Client: My target is a DUF4258 domain-containing protein from an Anaerolineae bacterium: MTHIIRAHNIDYIVRVHALDNMRERFISDELVIKTLEEGELIEQAHGNDLCELHYFDDYFQEIVVIRVAVNEPQKAIITVIDDTRPKKE

The starting nanobody is: QVKLEESGGGLVQAGGSLRLSCAASGRTDGIKVMGWFRQTPGKERELVAAIWYYDGTTHYADSVKGRFTISRDNAKSTVYLQMNSLKPEDTAVYYCAAKVRGLRDNYWGPGTQVTVSS

Predicted starting complex, target first:
């Protein structure tokens, strides 16, 4: 029932909304971890940090864009979004 | 555009096995992930299993781990779900889904019914 993702040696509880979106969009735990550990902090508001990862998928020749919103006081992942856009080529 | 068609559903006794197939046709060269979802009436679809085409990594729902196996053929246009040790709670409509490069929404098949009787 409770899904936990460990990033930066911190356990984050994945809220139901975020987990549902991960499952529907085929977003792996590994990609969420990569976003939190290697992504850029692009917004902080209302206790939430928004991290964004841009990485080049060499196999499919696309830039993948993932965003993860984390509530740091609660150690909770509240949103996971695939925001990939095919316009950089 | 990609078209997905499931097959292999049916009625089976508890403890039995079924093998589902999902054939993808059309422009299949951009498929990144294929997977199986299932849905019972009144509930949201749940992910059952997925396979990533890049490296063959698989994912399984906890409820099916050790019983179900996702695989794909050498042509990489068909995926399978081998379902062993079936339980009545596995009864659902099973949908094939594909995530394609450059698109956010999945392609979906029409679904196939699996019914496990006690």
């Amino acid at each position: 029932m409770t899904h936990i993702i460990r990033a930066h040696n911190i356990d984050y509880i994945v809220r139901v909304h975020a987990l549902d979106n991960m499952r529907e969009r085929f977003i792996s735990d590994e990609l969420v971890i990569k976003t939190l550990e290697e992504g850029e902090l692009i917004e902080q508001a209302h206790g939430n940090d928004l991290c964004e990862l841009h990485y080049f998928d060499d196999y499919f020749q696309e830039i993948v864009v993932i965003r993860v919103a984390v509530n740091e006081p609660q150690k909770a992942i509240i949103t996971v979004i695939d925001d990939t856009r095919p316009k950089k080529e | 555009q990609v078209k997905l068609e499931e097959s292999g559903g049916g009625l089976v006794q508890a403890g039995g096995s079924l093998r589902l197939s999902c054939a993808a046709s059309g422009r299949t060269d951009g498929i990144k992930v294929m997977g199986w979802f299932r849905q019972t009436p009144g509930k949201e679809r749940e992910l059952v299993a997925a396979i990533w085409y890049y490296d063959g990594t698989t994912h399984y729902a906890d409820s099916v781990k050790g019983r179900f196996t996702i695989s794909r053929d050498n042509a990489k246009s068909t995926v399978y779900l081998q379902m062993n040790s079936l339980k009545p709670e596995d009864t659902a409509v099973y949908y094939c889904a594909a995530k394609v490069r450059g698109l956010r929404d999945n392609y979906w098949g029409p679904g196939t019914q699996v019914t496990v009787s006690s």

How does it sit?

Consultant: All structures and binding changes here are computed, and none is confirmed by measurement. Numbering is sequential along each chain.

The binder surrounds target F26 with V33, F37, L47, A50, W52, A97, K99 and N106. Nearby, its K32 and R101 lie against target F60. Binder K32, R45, K99, R104 and D105 form salt bridges with target E62, E24, D82, D83 and R25, respectively.

Client: Does D29L/D105W raise, lower or preserve binding?

Consultant: It lowers predicted binding sharply. Binder D29 in CDR1 only grazes target F60, while D105 in CDR3 pairs with target R25. The variant has no reliable pose, possibly because a bulky indole replaces that charge partner.

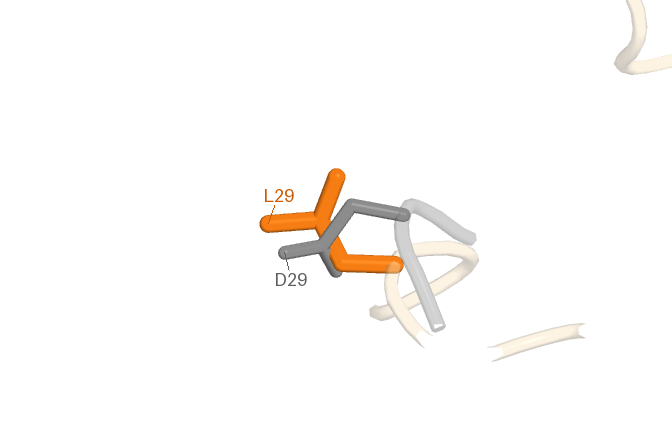
D29L overlaid on the earlier pose, old side chain gray and new orange, with no target residue (otherwise blue) near enough to draw. Here and below, any dashes link polar atoms that lie close in one sampled model; some don't hold up in repeat predictions, and the text doesn't count them.

Client: Verdict on D29S/W52Y?

Consultant: Detrimental, in the prediction. S29 makes no lasting contact, and the smaller Y52 in CDR2 only brushes target F26, where tryptophan rests firmly. New contacts from binder K32 and W108 to target E62 and E24 apparently do not compensate.

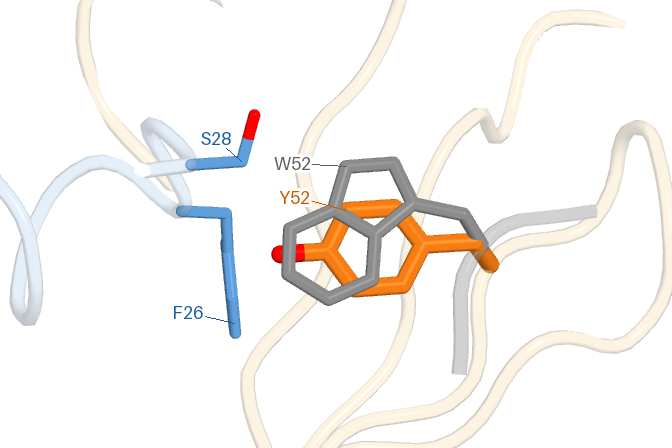
W52Y with target F26 and S28.

Client: If we make R101K/G102F, do we lose affinity?

Consultant: No, predicted affinity is kept. In CDR3, K101 retains target F60 but loses E62. F102 keeps the backbone hydrogen bond to E62 and adds packing against target E62 and K87. Gain and loss may cancel, and the start remains the running best.

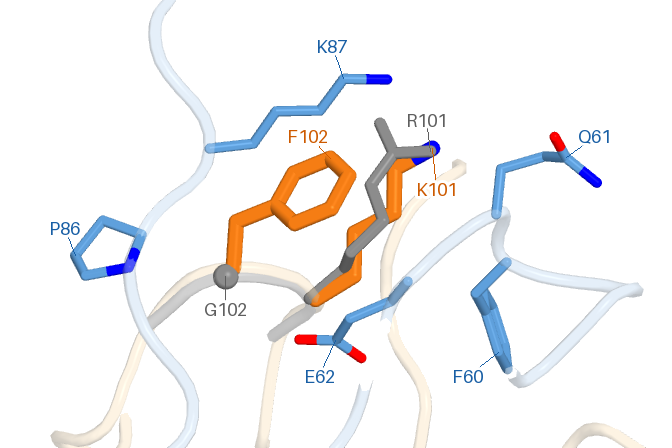
R101K/G102F with target F60, E62 and K87.

Client: What does G35I/W52Y do to binding?

Consultant: It is predicted to lower it greatly. Binder G35 and W52 both border target F26, and no convincing pose survives their replacement. This is worse than the other W52Y variant, suggesting that isoleucine crowds the target's ring.

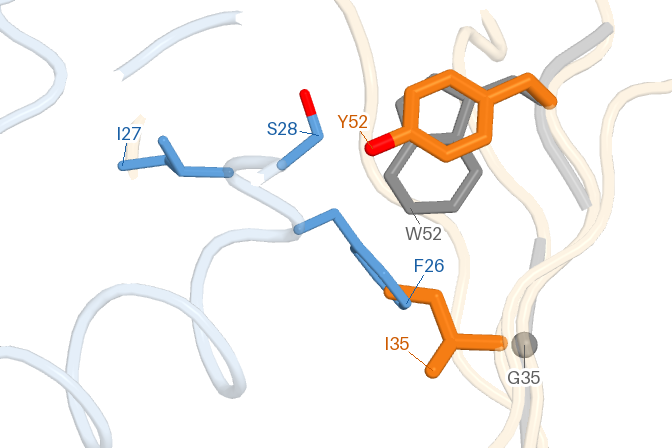
G35I/W52Y on the earlier pose, with target F26, I27 and S28.

Client: Your verdict on K32F/R104G?

Consultant: Strongly detrimental, as modelled, with no dependable pose. Neither new residue can maintain the salt bridges to target E62 and D83, and glycine may also loosen CDR3.

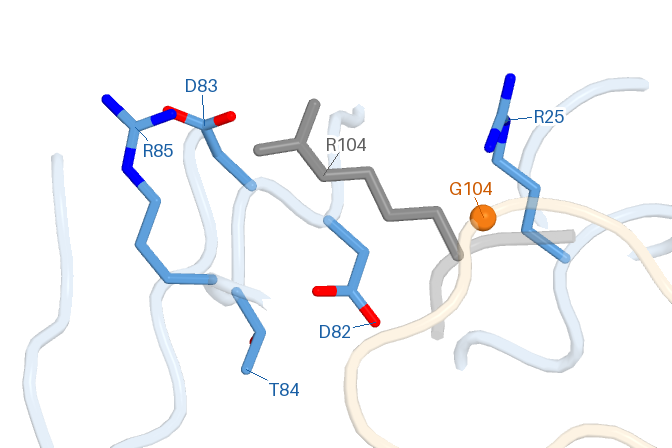
R104G with target R25, D83 and R85.

Client: Does Y53L/R104P cost affinity?

Consultant: No, computed affinity holds, and the running best is unchanged. L53 in CDR2 gives up a faint contact with target F60. P104 keeps the backbone hydrogen bond to target R25, shedding both the D83 salt bridge and a like-charge neighbour, target R85. The arginine side chain therefore looks dispensable.

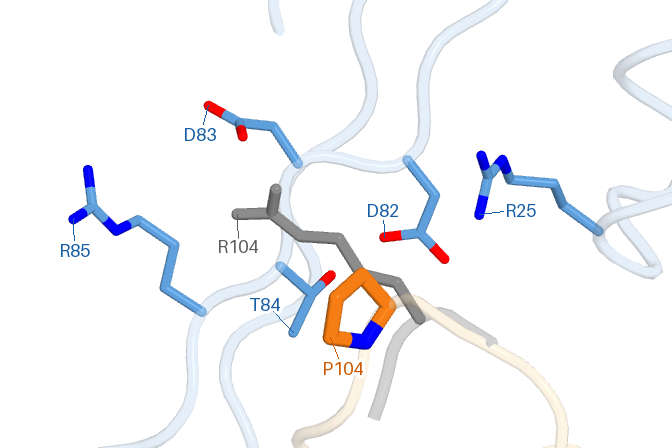
R104P with target R25, D83 and R85.

Client: Does D105G/N106Y raise, lower or preserve binding?

Consultant: It lowers modelled binding severely, leaving no trustworthy pose. Glycine removes the salt bridge to target R25. Binder N106 hydrogen-bonds to the backbone of target E24 and lies against F26, where tyrosine may be too large. Either substitution could be responsible.

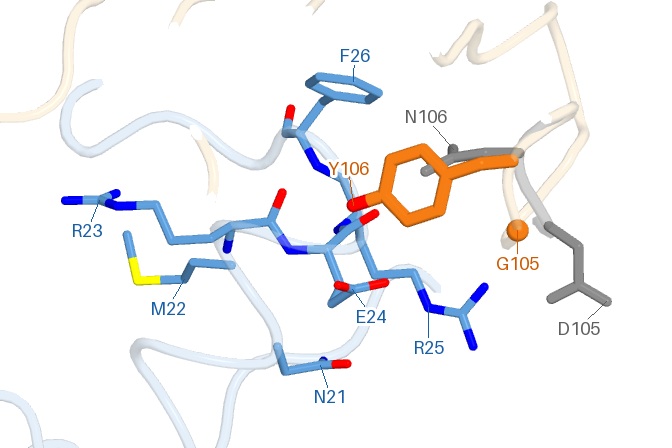
D105G/N106Y on the earlier pose, with target E24, R25 and F26.

Client: Verdict on Y53L/Y54H?

Consultant: Beneficial, by prediction, and it becomes the running best. L53 again lets go of target F60, while H54 rests on target Y59 as tyrosine does. A smaller, more polar ring may suit this part of CDR2, but the contacts do not explain the gain.

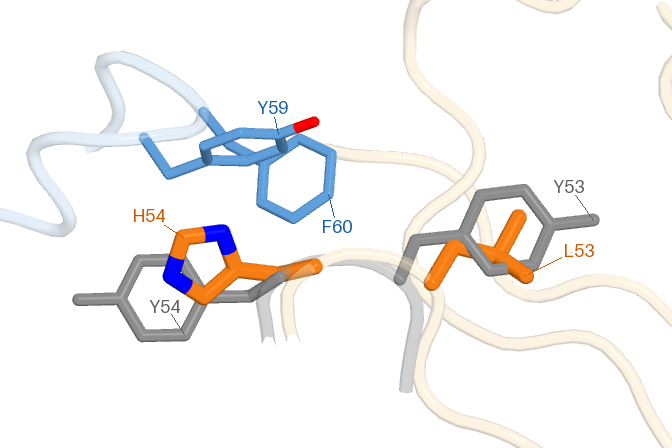
Y53L/Y54H with target Y59 and F60.

Client: If we add I31F/N106W, do we lose affinity?

Consultant: Yes, predicted affinity falls steeply, and no clear pose emerges. Binder I31 in CDR1 only skims target F60. Tryptophan at 106 may crowd target F26 and break the bond to E24, as suspected for tyrosine, though neither aromatic is tested alone.

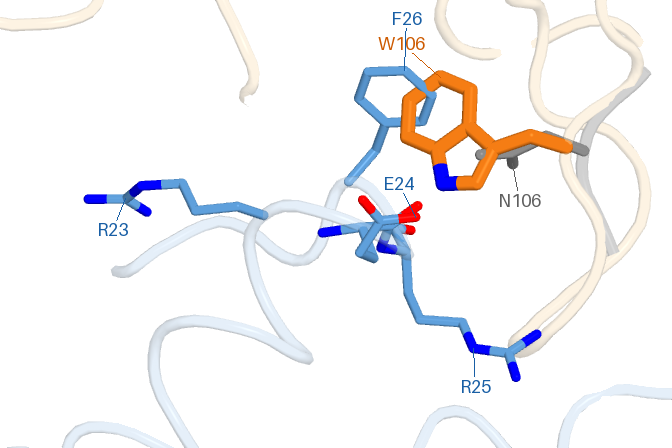
N106W on the earlier pose, with target E24, R25 and F26.

Client: Which way does K99R/L103S move binding?

Consultant: Down, in the prediction. In CDR3, R99 keeps lysine's contacts with target F26, D82 and the R25 backbone, and position 103 has no stable contact either way. The contacts leave this loss unexplained.

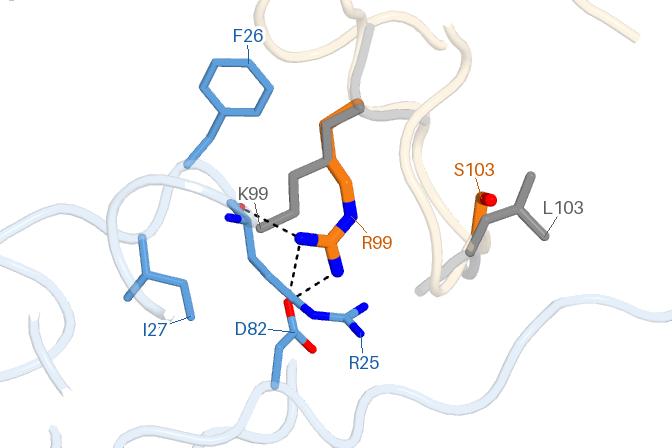
K99R/L103S with target R25, F26 and D82.

Client: How do you judge I31V/D55K?

Consultant: Beneficial, as computed, so both join the running best. V31 still grazes target F60, and position 55 in CDR2 still has no lasting partner. Binder W52 gains packing against target S28, so the benefit may come indirectly, from how the loops settle.

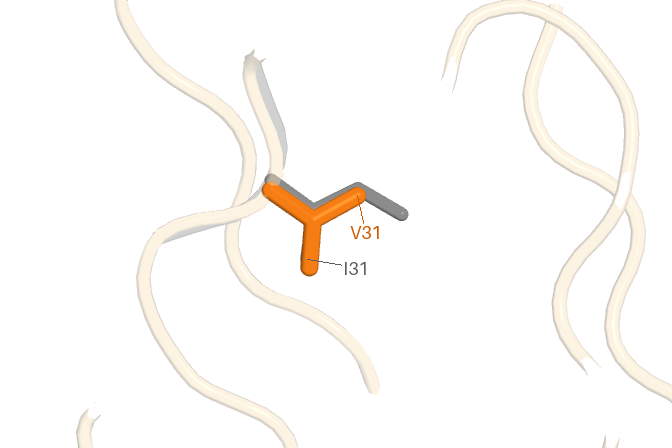
I31V, with no target residue near enough to draw.

Client: Would R104L/D105E lose affinity?

Consultant: No, it is expected to stay about level, and the running best stands. L104 keeps the backbone hydrogen bond to target R25 and removes a positive charge near target R85. E105 preserves the R25 salt bridge, suggesting that either acid can serve.

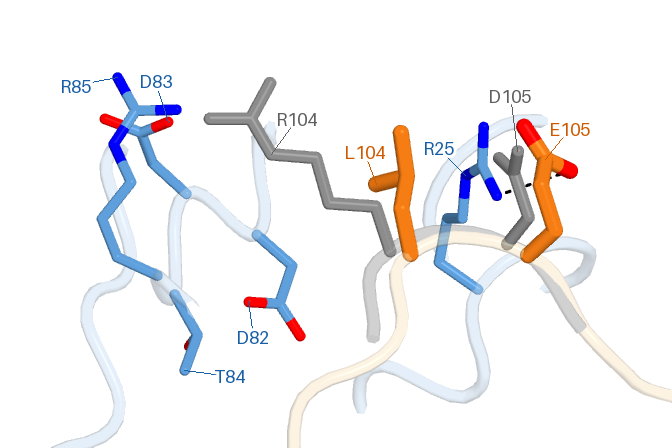
R104L/D105E with target R25, D83 and R85.

Client: Does G35S/R101L raise, lower or preserve binding?

Consultant: It lowers predicted binding drastically, with no credible pose. Binder R101 lies against target F60 and E62 and, in the running best, hydrogen-bonds to the F60 backbone. Leucine's side chain cannot make that bond, and even serine at 35 may crowd target F26.

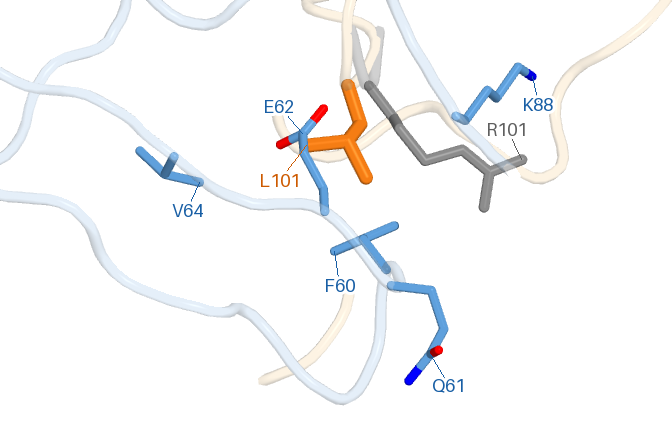
R101L on the earlier pose, with target F60, E62 and V64.

Client: Verdict on R101A/L103V?

Consultant: Beneficial in the model, making this the running best. A101 keeps only the packing against target F60, V103 has no steady partner, and binder G102 gains a backbone-to-backbone hydrogen bond with target K87. A smaller residue may let CDR3 settle closer. Since arginine appears unnecessary, G35S looks more suspect in the previous variant.

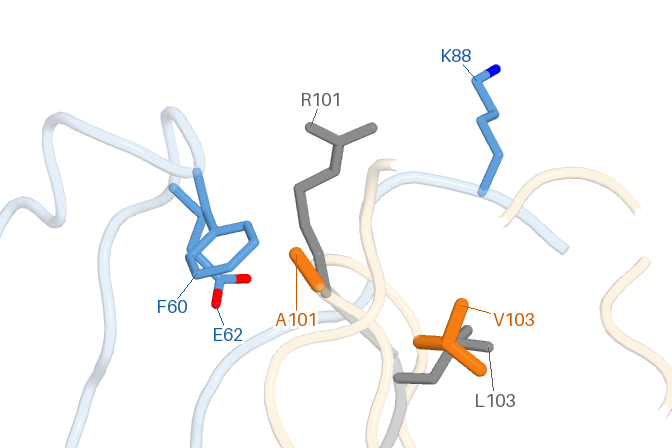
R101A/L103V with target F60, E62 and K88.

Client: If we make V33W/A101R, does affinity drop?

Consultant: Yes, predicted affinity plunges, and the pose becomes uncertain. A101R restores a residue that earlier designs accommodate beside target F60. The likelier cause is V33W, which puts a large indole where a compact CDR1 valine meets target F26.

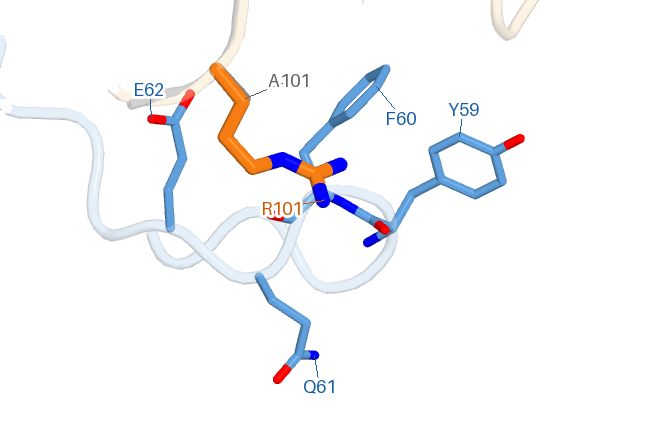
A101R on the earlier pose, with target Y59, F60 and E62.

Client: And the verdict on V31I/K32F?

Consultant: Heavily detrimental, by prediction, with no reliable pose. V31I restores the starting residue at the edge of target F60, so suspicion falls on K32F, now seen in two severe losses. Lysine can both lie against F60 and pair with target E62, whereas phenylalanine offers no charge.

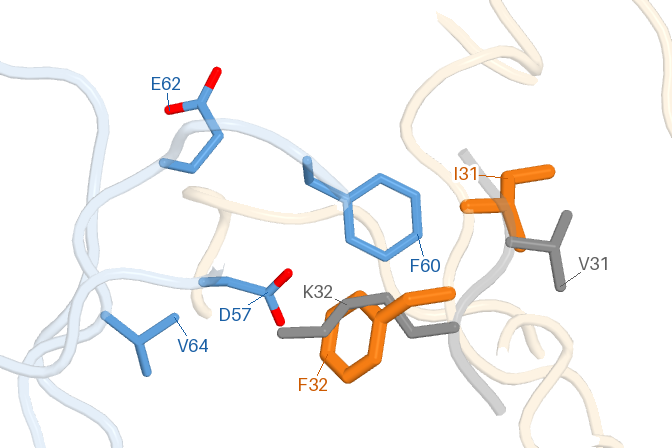
V31I/K32F with target D57, F60 and E62.

Client: Which design is best overall?

Consultant: The one carrying I31V/Y53L/Y54H/D55K/R101A/L103V, predicted to bind far better than the start, with a confidently modelled interface: QVKLEESGGGLVQAGGSLRLSCAASGRTDGVKVMGWFRQTPGKERELVAAIWLHKGTTHYADSVKGRFTISRDNAKSTVYLQMNSLKPEDTAVYYCAAKVAGVRDNYWGPGTQVTVSS

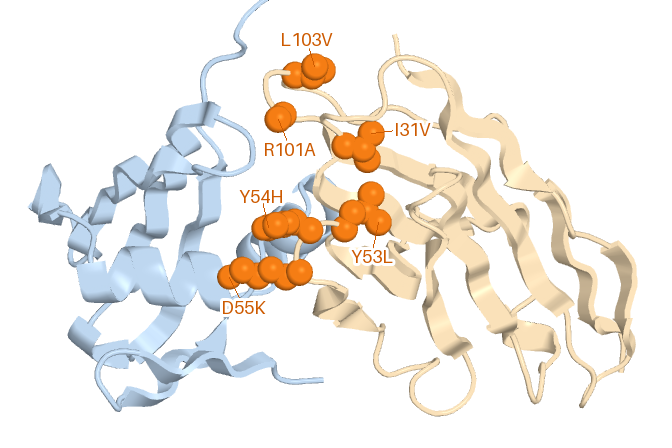
The final complex, target pale blue and binder pale orange, with substituted side chains as orange spheres.

Client: What does this target want from a binder?

Consultant: The predictions favor a snug pocket for target F26, with compact V33, G35, A50 and A97 beside aromatic F37 and W52. Around it, they favor lysines at 32 and 99 for target E62 and D82, R45 and N106 for target E24, and probably an acid at 105. Near target Y59 and F60, the best design uses histidine at 54 and alanine at 101. Binder 102 and 104 hydrogen-bond through their backbones and tolerate some very different side chains.

Avoid added bulk at 33, 35 and 106, a smaller ring at 52, and replacing either lysine. Because substitutions come in pairs, each single-position preference remains an inference.